# Nanobody substitutions against an Smr domain-containing protein

The site on this Smr domain-containing protein posed a mixed chemical problem. A loop tryptophan and several leucines offered nonpolar surface, but they lay among aspartates, glutamates and an arginine. A nanobody had to cover the hydrophobic groups while leaving the charged ones either solvated or hydrogen-bonded. All structures and binding effects described here were computed with a prediction model, and none was measured in a laboratory.

Target sequence: MLRRPTLTDDGRAVTLDLHGARIAEAEHLARRAAQEASGAGRSTLRIVHGASTTDWDGGNRTVKTALLDLLDSGALDAWVASEHLTEGAMLLGLSASGAPDRRRLTIGDL

Starting nanobody: DVQLVESGGGLVQPGGSLRLSCAASGFTSSINIMGWFRQAPGKEREFIGAILIGSGLTYYEVSEKGRFTISRDNSKNTLYLQMNSLRPEDTAVYYCAAMDYYPDGSYKVYWGQGTLVTVSS

Backbone model:
């Protein structure tokens, strides 16, 4: 069964599930989600990328390693104030951007 | 030529602590992530945790909550693994590893030779 990226938004926290994304797509969606969730006044963004079993085998970058590099480079710093990393996900505390927007974000907004 | 050399292994009693070191040399400036692994006799190599070189952010395998801490000195030449509350099941050869990213989207992993930790009364 094909998996596609999904986004859920409960009005306070956003979860972006990147299973099924290609690397360039995952980088784009992560950047857009941080920007849009911060702009919508959300407290956190959780990016799920999965625990790659081949991270340390060498070869081509995975979604996980690409996102770790994106975070490590400072590319999300405009919207991200804090980070908690696990094997399969990043929990990002977002910079305050104003009162929460009542409209829930969807994957189509990215 | 990149070389990673672990040290600090040895015999320790249950409940004890050890700090492992990984001396790194020969880098050409493209290492992005370093990490620690272990391999107990007869088992698969197991990820412990990693540190992102740019930010200093760390992450760990879930099962290692709170007992192990990864750090790196300011010179960026030495990676550490602080191990506390050691148990006999922590007996293993401990390896450090480093990821070297290339512009074409590929990466190479360098491994140390390992240092033996034995936890026994």
């Amino acid at each position: 069964m094909l998996r596609r990226p999904t986004l859920t938004d409960d009005g306070r926290a956003v979860t972006l599930d990147l299973h099924g994304a290609r690397i360039a797509e995952a980088e784009h969606l992560a950047r857009r989600a941080a920007q849009e969730a911060s702009g919508a006044g959300r407290s956190t963004l959780r990016i799920v990328h999965g625990a790659s079993t081949t991270d340390w085998d060498g070869g081509n970058r995975t979604v996980k390693t690409a996102l770790l590099d994106l975070l490590d480079s400072g590319a999300l710093d405009a919207w991200v104030a804090s980070e908690h990393l696990t094997e399969g996900a990043m929990l990002l505390g977002l910079s305050a951007s104003g009162a929460p927007d009542r409209r829930r974000l969807t994957i189509g907004d990215l | 030529d990149v070389q990673l050399v672990e040290s600090g292994g040895g015999l320790v009693q249950p409940g004890g602590s050890l700090r492992l070191s990984c001396a790194a040399s020969g880098f050409t400036s493209s290492i992005n992530i370093m990490g620690w692994f272990r391999q107990a006799p007869g088992k698969e190599r197991e990820f412990i945790g990693a540190i992102l070189i740019g930010s200093g952010l760390t992450y760990y395998e879930v099962s290692e909550k709170g007992r192990f801490t990864i750090s790196r000195d300011n010179s960026k030449n030495t990676l550490y693994l602080q191990m506390n509350s050691l148990r006999p099941e922590d007996t293993a050869v401990y390896y450090c590893a480093a990821m070297d990213y290339y512009p074409d989207g590929s990466y190479k992993v360098y491994w140390g030779q390992g240092t033996l930790v034995t936890v026994s009364s």

Residues are numbered sequentially along each chain, without an antibody numbering scheme. Every trial altered the nanobody and was compared with the parent, the best design up to that point.

Trial 1. Tyr101→Phe removed the hydroxyl from a CDR3 ring that rested against target Asp69. The substitution was predicted to stabilize the complex, and the variant became the parent. Phe101 kept that contact and also reached target Arg61 and Thr65, while binder Leu52 and Tyr59 picked up target Leu85 and Thr86, respectively. The ring probably settled more easily between the target's loop and helix without a polar tip to accommodate.

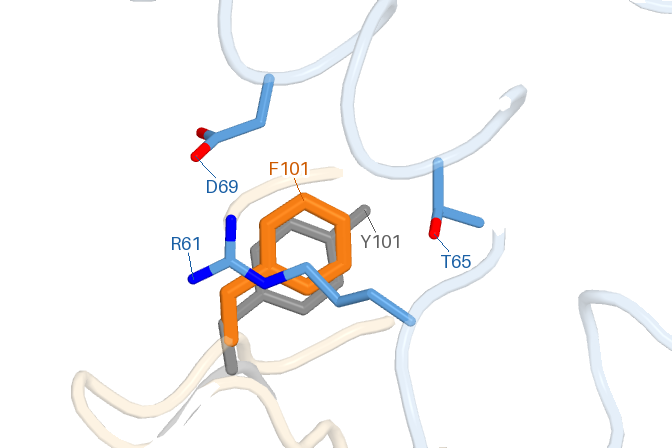
Tyr101→Phe beside target Arg61, Thr65 and Asp69, with the old side chain in gray, the new one in orange and target residues in blue. Here and below, any dashes link polar atoms that lie close in one sampled model; the text counts only contacts that most of the models share.

Trial 2. Met99→Ile changed a CDR3 residue that lay against target Asp55, Trp56 and Thr65. The prediction was a large destabilization of the complex, so Met99 stayed. The variant could not be placed reliably on the target. Isoleucine is also hydrophobic, but it is shorter and branches near the backbone, which suggests that reach or flexibility mattered here.

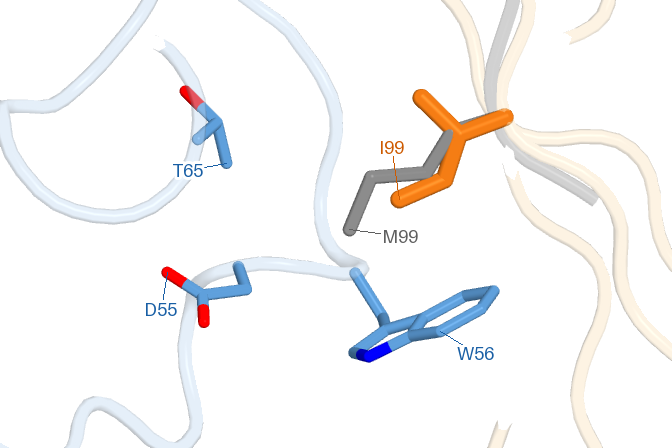
Met99→Ile with target Asp55, Trp56 and Thr65.

Trial 3. Gly54→Arg, Met99→Lys and Phe101→Leu were made together. In CDR2, the Gly54 backbone had hydrogen-bonded to target Asp72; Met99 had touched target Asp55, Trp56 and Thr65, and Phe101 target Arg61, Thr65 and Asp69. The set was predicted to destabilize the complex severely and was dropped. No dependable binding geometry emerged. A charge beside the target's tryptophan was one plausible cost, though this trial could not separate the three substitutions.

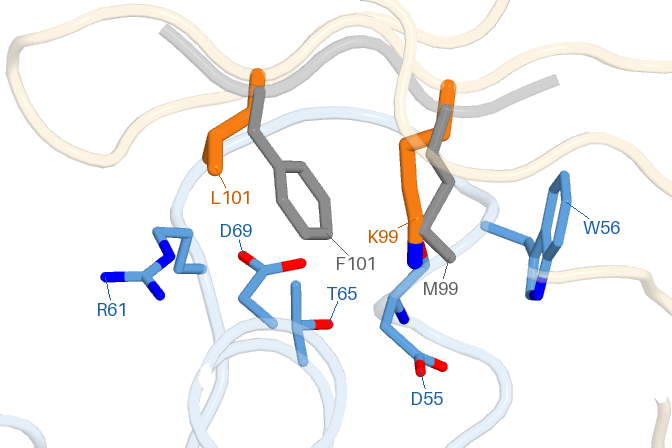
Met99→Lys and Phe101→Leu near target Asp55, Trp56, Arg61, Thr65 and Asp69.

Trial 4. Met34→Tyr in CDR1 accompanied Leu52→His and Ser55→Lys in CDR2. Met34 had grazed target Trp56, Leu52 had met target Leu68, Asp72 and Leu85, and Ser55 had bonded to that aspartate through both backbone and hydroxyl. The complex was predicted to be far less stable, and the parent stood. With the docking uncertain, any cause was conjecture: a polar ring among leucines, the missing serine hydroxyl, or a tyrosine crowding the nanobody's core.

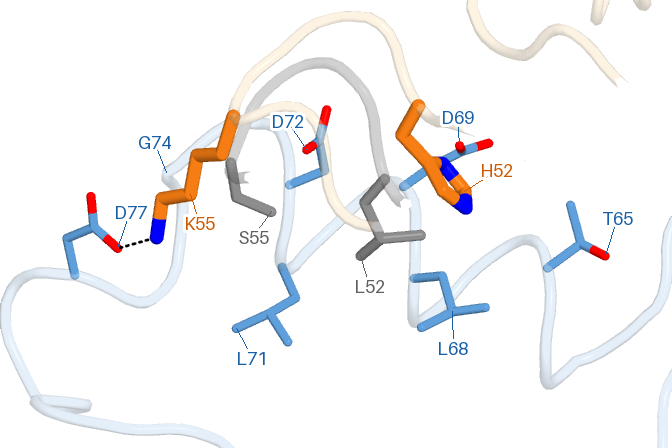
Leu52→His and Ser55→Lys with target residues including Leu68, Asp69, Leu71 and Asp72.

Trial 5. Leu57→Phe in CDR2 was combined with Ser106→Asp and Val109→Lys in CDR3. Leu57 had nestled against target Leu71, Glu83 and Leu85, Ser106 had brushed target Gly59 and Asn60, and Val109 had flanked target Trp56. Together they were predicted to destabilize the complex greatly, and none was kept. The model gave no trustworthy arrangement. Extra bulk at position 57 or new charges near the target's loop could have been responsible.

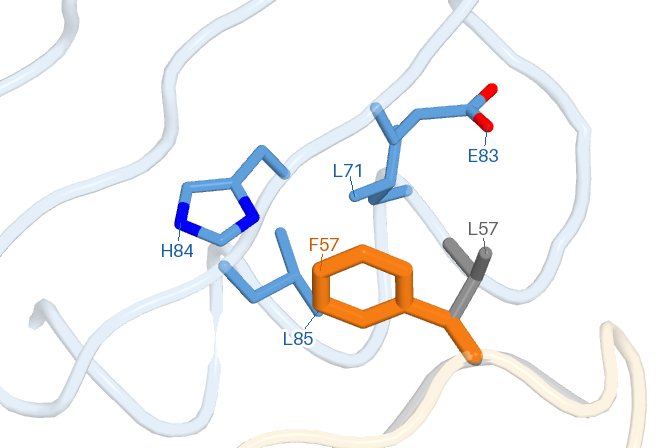
Leu57→Phe, with the variant laid onto the parent's pose, beside target Leu71, Glu83, His84 and Leu85.

Trial 6. Ile53→Gly removed the side chain of a CDR2 residue that only skimmed target Asp72. Predicted stability was essentially unchanged, and the parent was retained. Gly53 made the same marginal contact, while binder Leu52 lost touch with target Leu85. The isoleucine apparently contributed little to the interface.

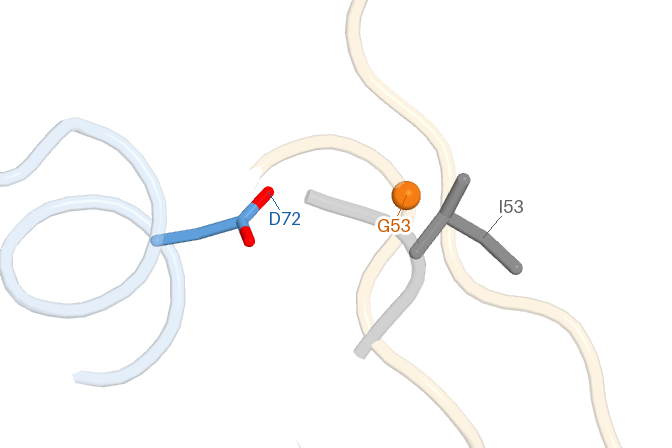
Ile53→Gly next to target Asp72.

Trial 7. Met99→Lys, this time alone, replaced the side chain lying on target Asp55, Trp56 and Thr65. It was predicted to destabilize the complex sharply and was discarded. No reliable contacts could be read. Lysine is long and flexible like methionine, so the likely problem was burying its charge, even with an aspartate nearby. This substitution could have accounted for trial 3, although that did not clear the other two.

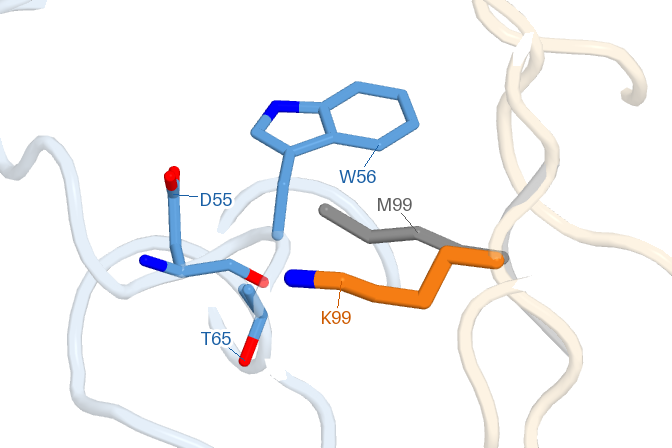
Met99→Lys, with the variant superimposed on the parent's pose, near target Asp55, Trp56 and Thr65.

Trial 8. Asn32→Tyr in CDR1 joined Gly54→Asn and Phe101→Leu. Asn32 had lightly touched target Asp69 and Asp72, the Gly54 backbone had bonded to the latter, and Phe101 had spanned target Arg61, Thr65 and Asp69. The combination was predicted to destabilize the complex and was not adopted. Tyr32 leaned on target Asp69 and Asn54 added a hydrogen bond to target Asp72, but Leu101 reached only target Arg61. Binder Ala50 and Tyr59 also lost target Trp56 and Thr86, respectively. The lost packing may have outweighed the gains.

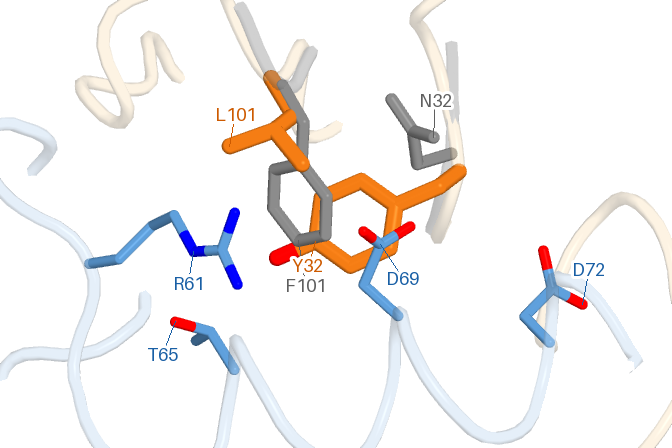
Phe101→Leu and Asn32→Tyr with target Arg61, Thr65, Asp69 and Asp72.

Trial 9. Gly54→Gln added a side chain where only the backbone had engaged target Asp72. The model predicted a more stable complex, and this variant, which still carried Phe101, became the parent. Gln54 preserved the backbone hydrogen bond and also lay against the aspartate. That added contact from an uncharged polar residue may explain the gain.

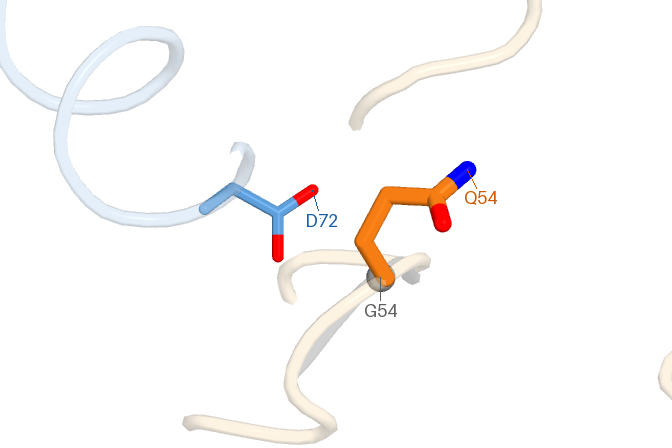
Gly54→Gln beside target Asp72.

Trial 10. Tyr102→Phe took the hydroxyl from a CDR3 residue with no persistent target contact. It was predicted neither to stabilize nor to destabilize the complex appreciably, so Tyr102 remained. Phe102 likewise found no steady partner. The chemical change matched trial 1, but here it presumably fell outside the interface.

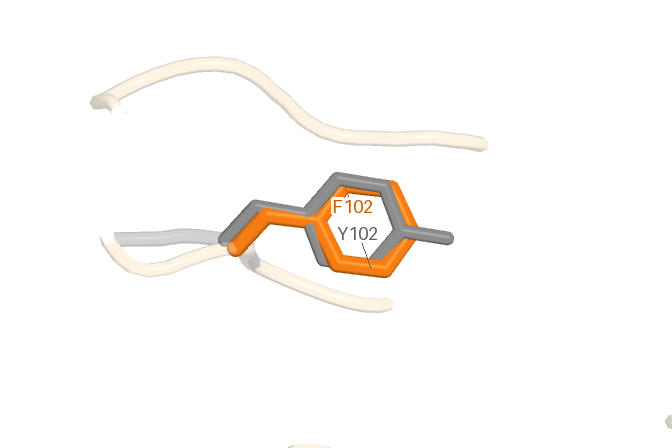
Tyr102→Phe, with no target residue close enough to be drawn.

Trial 11. Leu52→Lys, Ser55→Arg and Tyr107→Trp altered CDR2 and CDR3 at once. Leu52 had contacted target Leu68, Asp72 and Leu85, and Ser55 had hydrogen-bonded to that aspartate. Tyr107 had stretched along the target loop from Asp55 to Arg61, bonding to its backbone. A large destabilization was predicted, and the parent was unchanged. No convincing complex was modelled, and no single substitution could be blamed. Any attraction to the acidic surface apparently failed to offset the disturbed packing and hydrogen bonds.

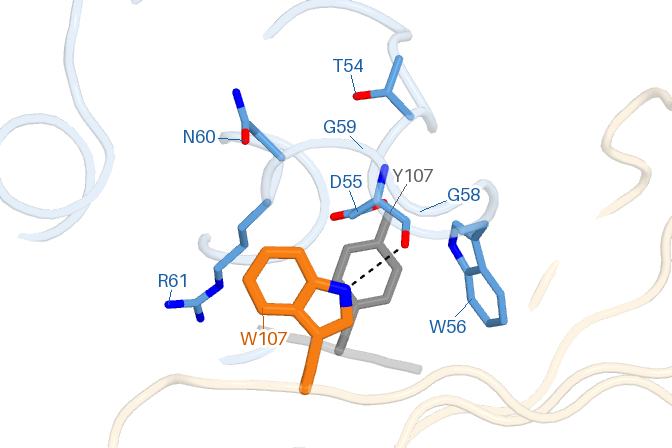
Tyr107→Trp along target Thr54, Asp55, Trp56 and Gly58 through Arg61.

Trial 12. Ile53→Gly was repeated, now next to Gln54, where the isoleucine still made only glancing contact with target Asp72. The complex was predicted to be about as stable as before, and the substitution was left out. The Gly53 backbone bonded to target Asp72, while binder Asn32 lost a hydrogen bond to target Asp69. The two effects may have cancelled.

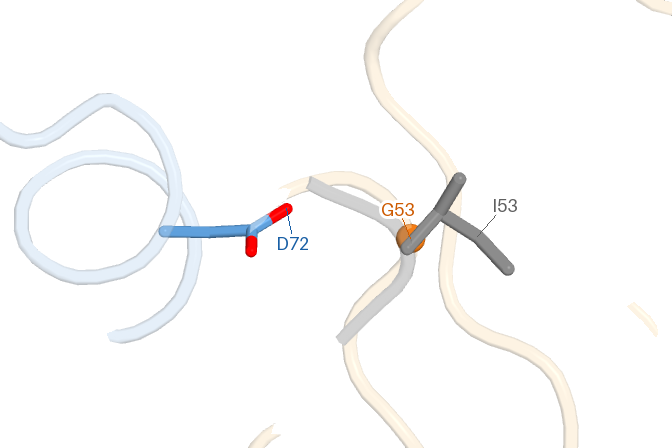
Ile53→Gly shown with target Asp72.

Trial 13. Gln54→Asn shortened the amide side chain resting on target Asp72. Predicted stability held level, so Gln54 stayed. Asn54 retained the packing and backbone bond and added a side-chain hydrogen bond, whose value may have been offset by the cost of shedding water. Since either amide served, the loss in trial 8 probably arose from Tyr32, Leu101 or both.

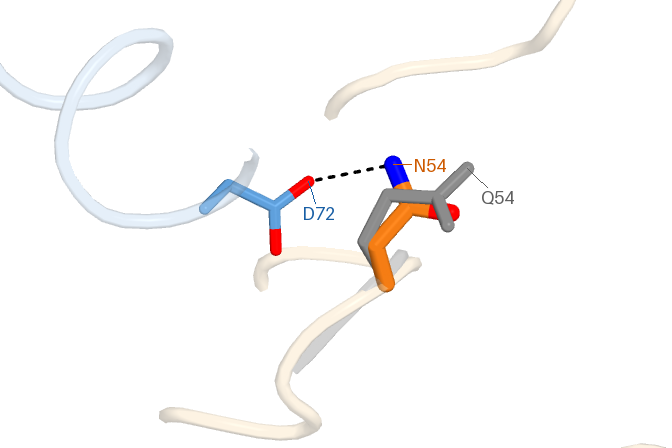
Gln54→Asn beside target Asp72.

Trial 14. Ile53→Gly and Gln54→Gly were combined with Asp100→Ile in CDR3. Ile53 had grazed target Asp72, Gln54 had rested on it and bonded through the backbone, and Asp100 had no lasting target contact. The set was predicted to stabilize the complex, and all three entered the parent. Gly54 kept the backbone bond, Gly53 remained marginal, and Ile100 found no steady partner. Binder Tyr107 gained a bond to the backbone of target Thr54, while binder Asn32, Ser55 and Met99 each lost a contact. These shifts did not explain the gain. Only Ile100 distinguished this design from the neutral variant of trial 6, which pointed to that residue, perhaps acting on the conformation of CDR3.

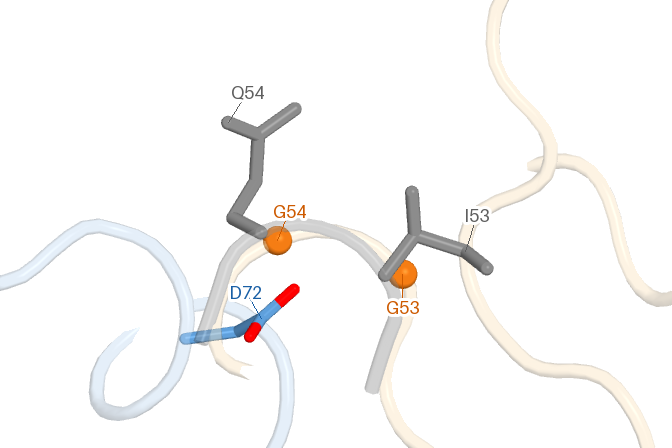
Gln54→Gly and Ile53→Gly near target Asp72.

Trial 15. Tyr107→Asn replaced a residue that covered target Asp55 and Gly58 through Arg61 and bonded to the backbone of target Thr54, Asp55 and Gly59. Little change in stability was predicted, and Tyr107 was kept. Asn107 preserved the backbone pairing with target Gly59 and hydrogen-bonded to target Arg61, as did the backbone of binder Tyr102. These polar contacts plausibly compensated for the missing ring.

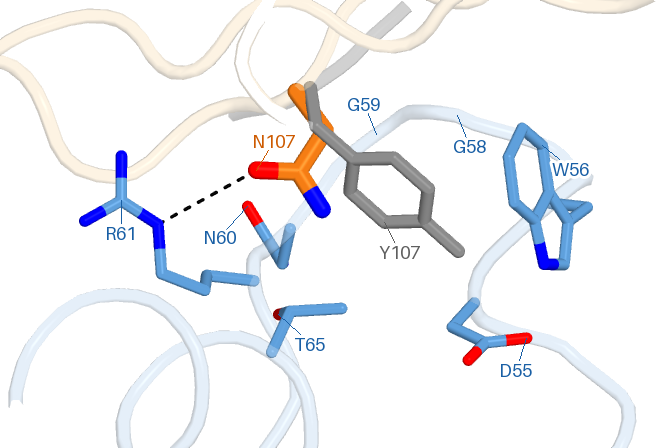
Tyr107→Asn with target Asp55, Trp56, Gly58 through Arg61, and Thr65.

Trial 16. Asn32→Tyr and Gly35→Asp in CDR1 came with Tyr59→Asp in CDR2. Asn32 had sat at the edge of target Asp69 and Asp72, Gly35 had just reached target Trp56, and Tyr59 had covered target Leu68, Leu85, Thr86 and Glu87. The three were predicted to destabilize the complex heavily and were rejected. The nanobody's placement was unresolved. Adding two carboxylates near an acidic surface while removing an aromatic contact was a likely cause, but individual shares were unknown.

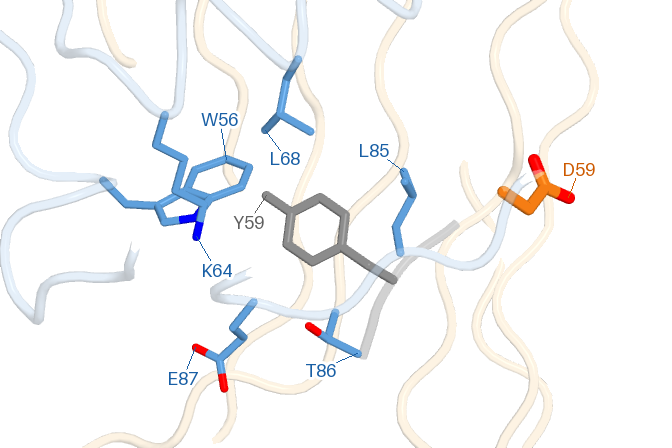
Tyr59→Asp, with the variant laid onto the parent's pose, near target Trp56, Lys64, Leu68 and Leu85 through Glu87.

Trial 17. Leu57→Gln put an amide where leucine had met target Leu71, Glu83 and Leu85. This was predicted to destabilize the complex strongly, and Leu57 stayed. Of those partners, Gln57 kept only the glutamate. Binder Leu52 lost target Leu68, binder Phe47 lost target Glu87, and the hydrogen bonds around target Asp72 were reshuffled. The target's leucines appeared to need a nonpolar partner here.

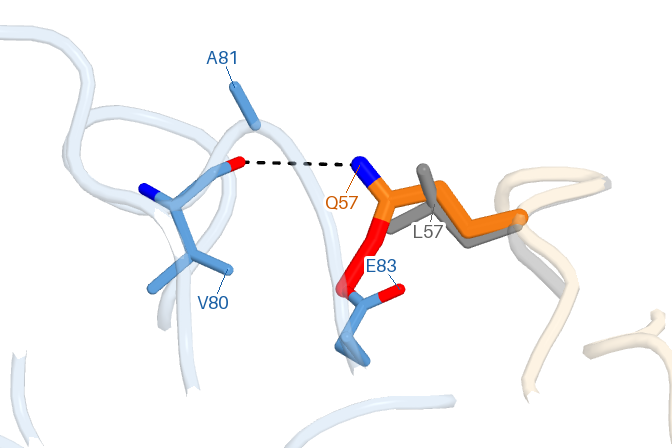
Leu57→Gln, with the parent laid onto the variant's pose, near target Val80, Ala81 and Glu83.

The best design was that of trial 14, which differed from the start by Ile53→Gly, Asp100→Ile and Tyr101→Phe. It was predicted to form a far more stable complex than the starting nanobody, and its interface was modelled with confidence.

Final nanobody: DVQLVESGGGLVQPGGSLRLSCAASGFTSSINIMGWFRQAPGKEREFIGAILGGSGLTYYEVSEKGRFTISRDNSKNTLYLQMNSLRPEDTAVYYCAAMIFYPDGSYKVYWGQGTLVTVSS

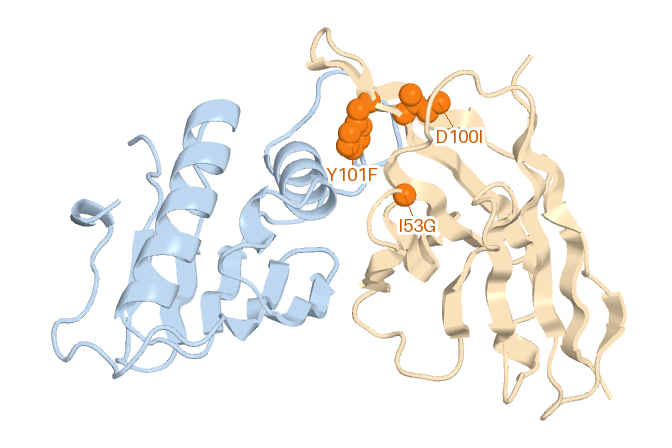
The whole final complex, with the target in pale blue, the binder in pale orange and side chains that differ from the start as orange spheres.

Overall, the predictions favored a nonpolar enclosure for target Trp56, formed by binder Ile33, Phe37, Phe47, Ala50, Ala97, Met99 and Val109. Of these, only position 99 was varied alone, and it preferred flexible, uncharged methionine. Binder Leu52, Leu57 and Tyr59 covered the target's leucines, with the clearest case for a hydrophobic side chain at 57, and phenylalanine outperformed tyrosine at 101.

Around that core, the favored design held target Asp72 through the binder's position 54 backbone and Ser55, and paired the backbones of binder Gly105 and Tyr107 with the target loop. Binder positions 53, 54, 102 and 107 allowed some variation, and isoleucine was preferred to aspartate at 100 despite lacking steady target contact. The predictions argued against branching or positive charge at 99 and a polar amide at 57. Less directly, they warned against trading packing or hydrogen-bonding residues for charged ones, since every combination that did so fared badly, even when the new charge complemented this acidic site.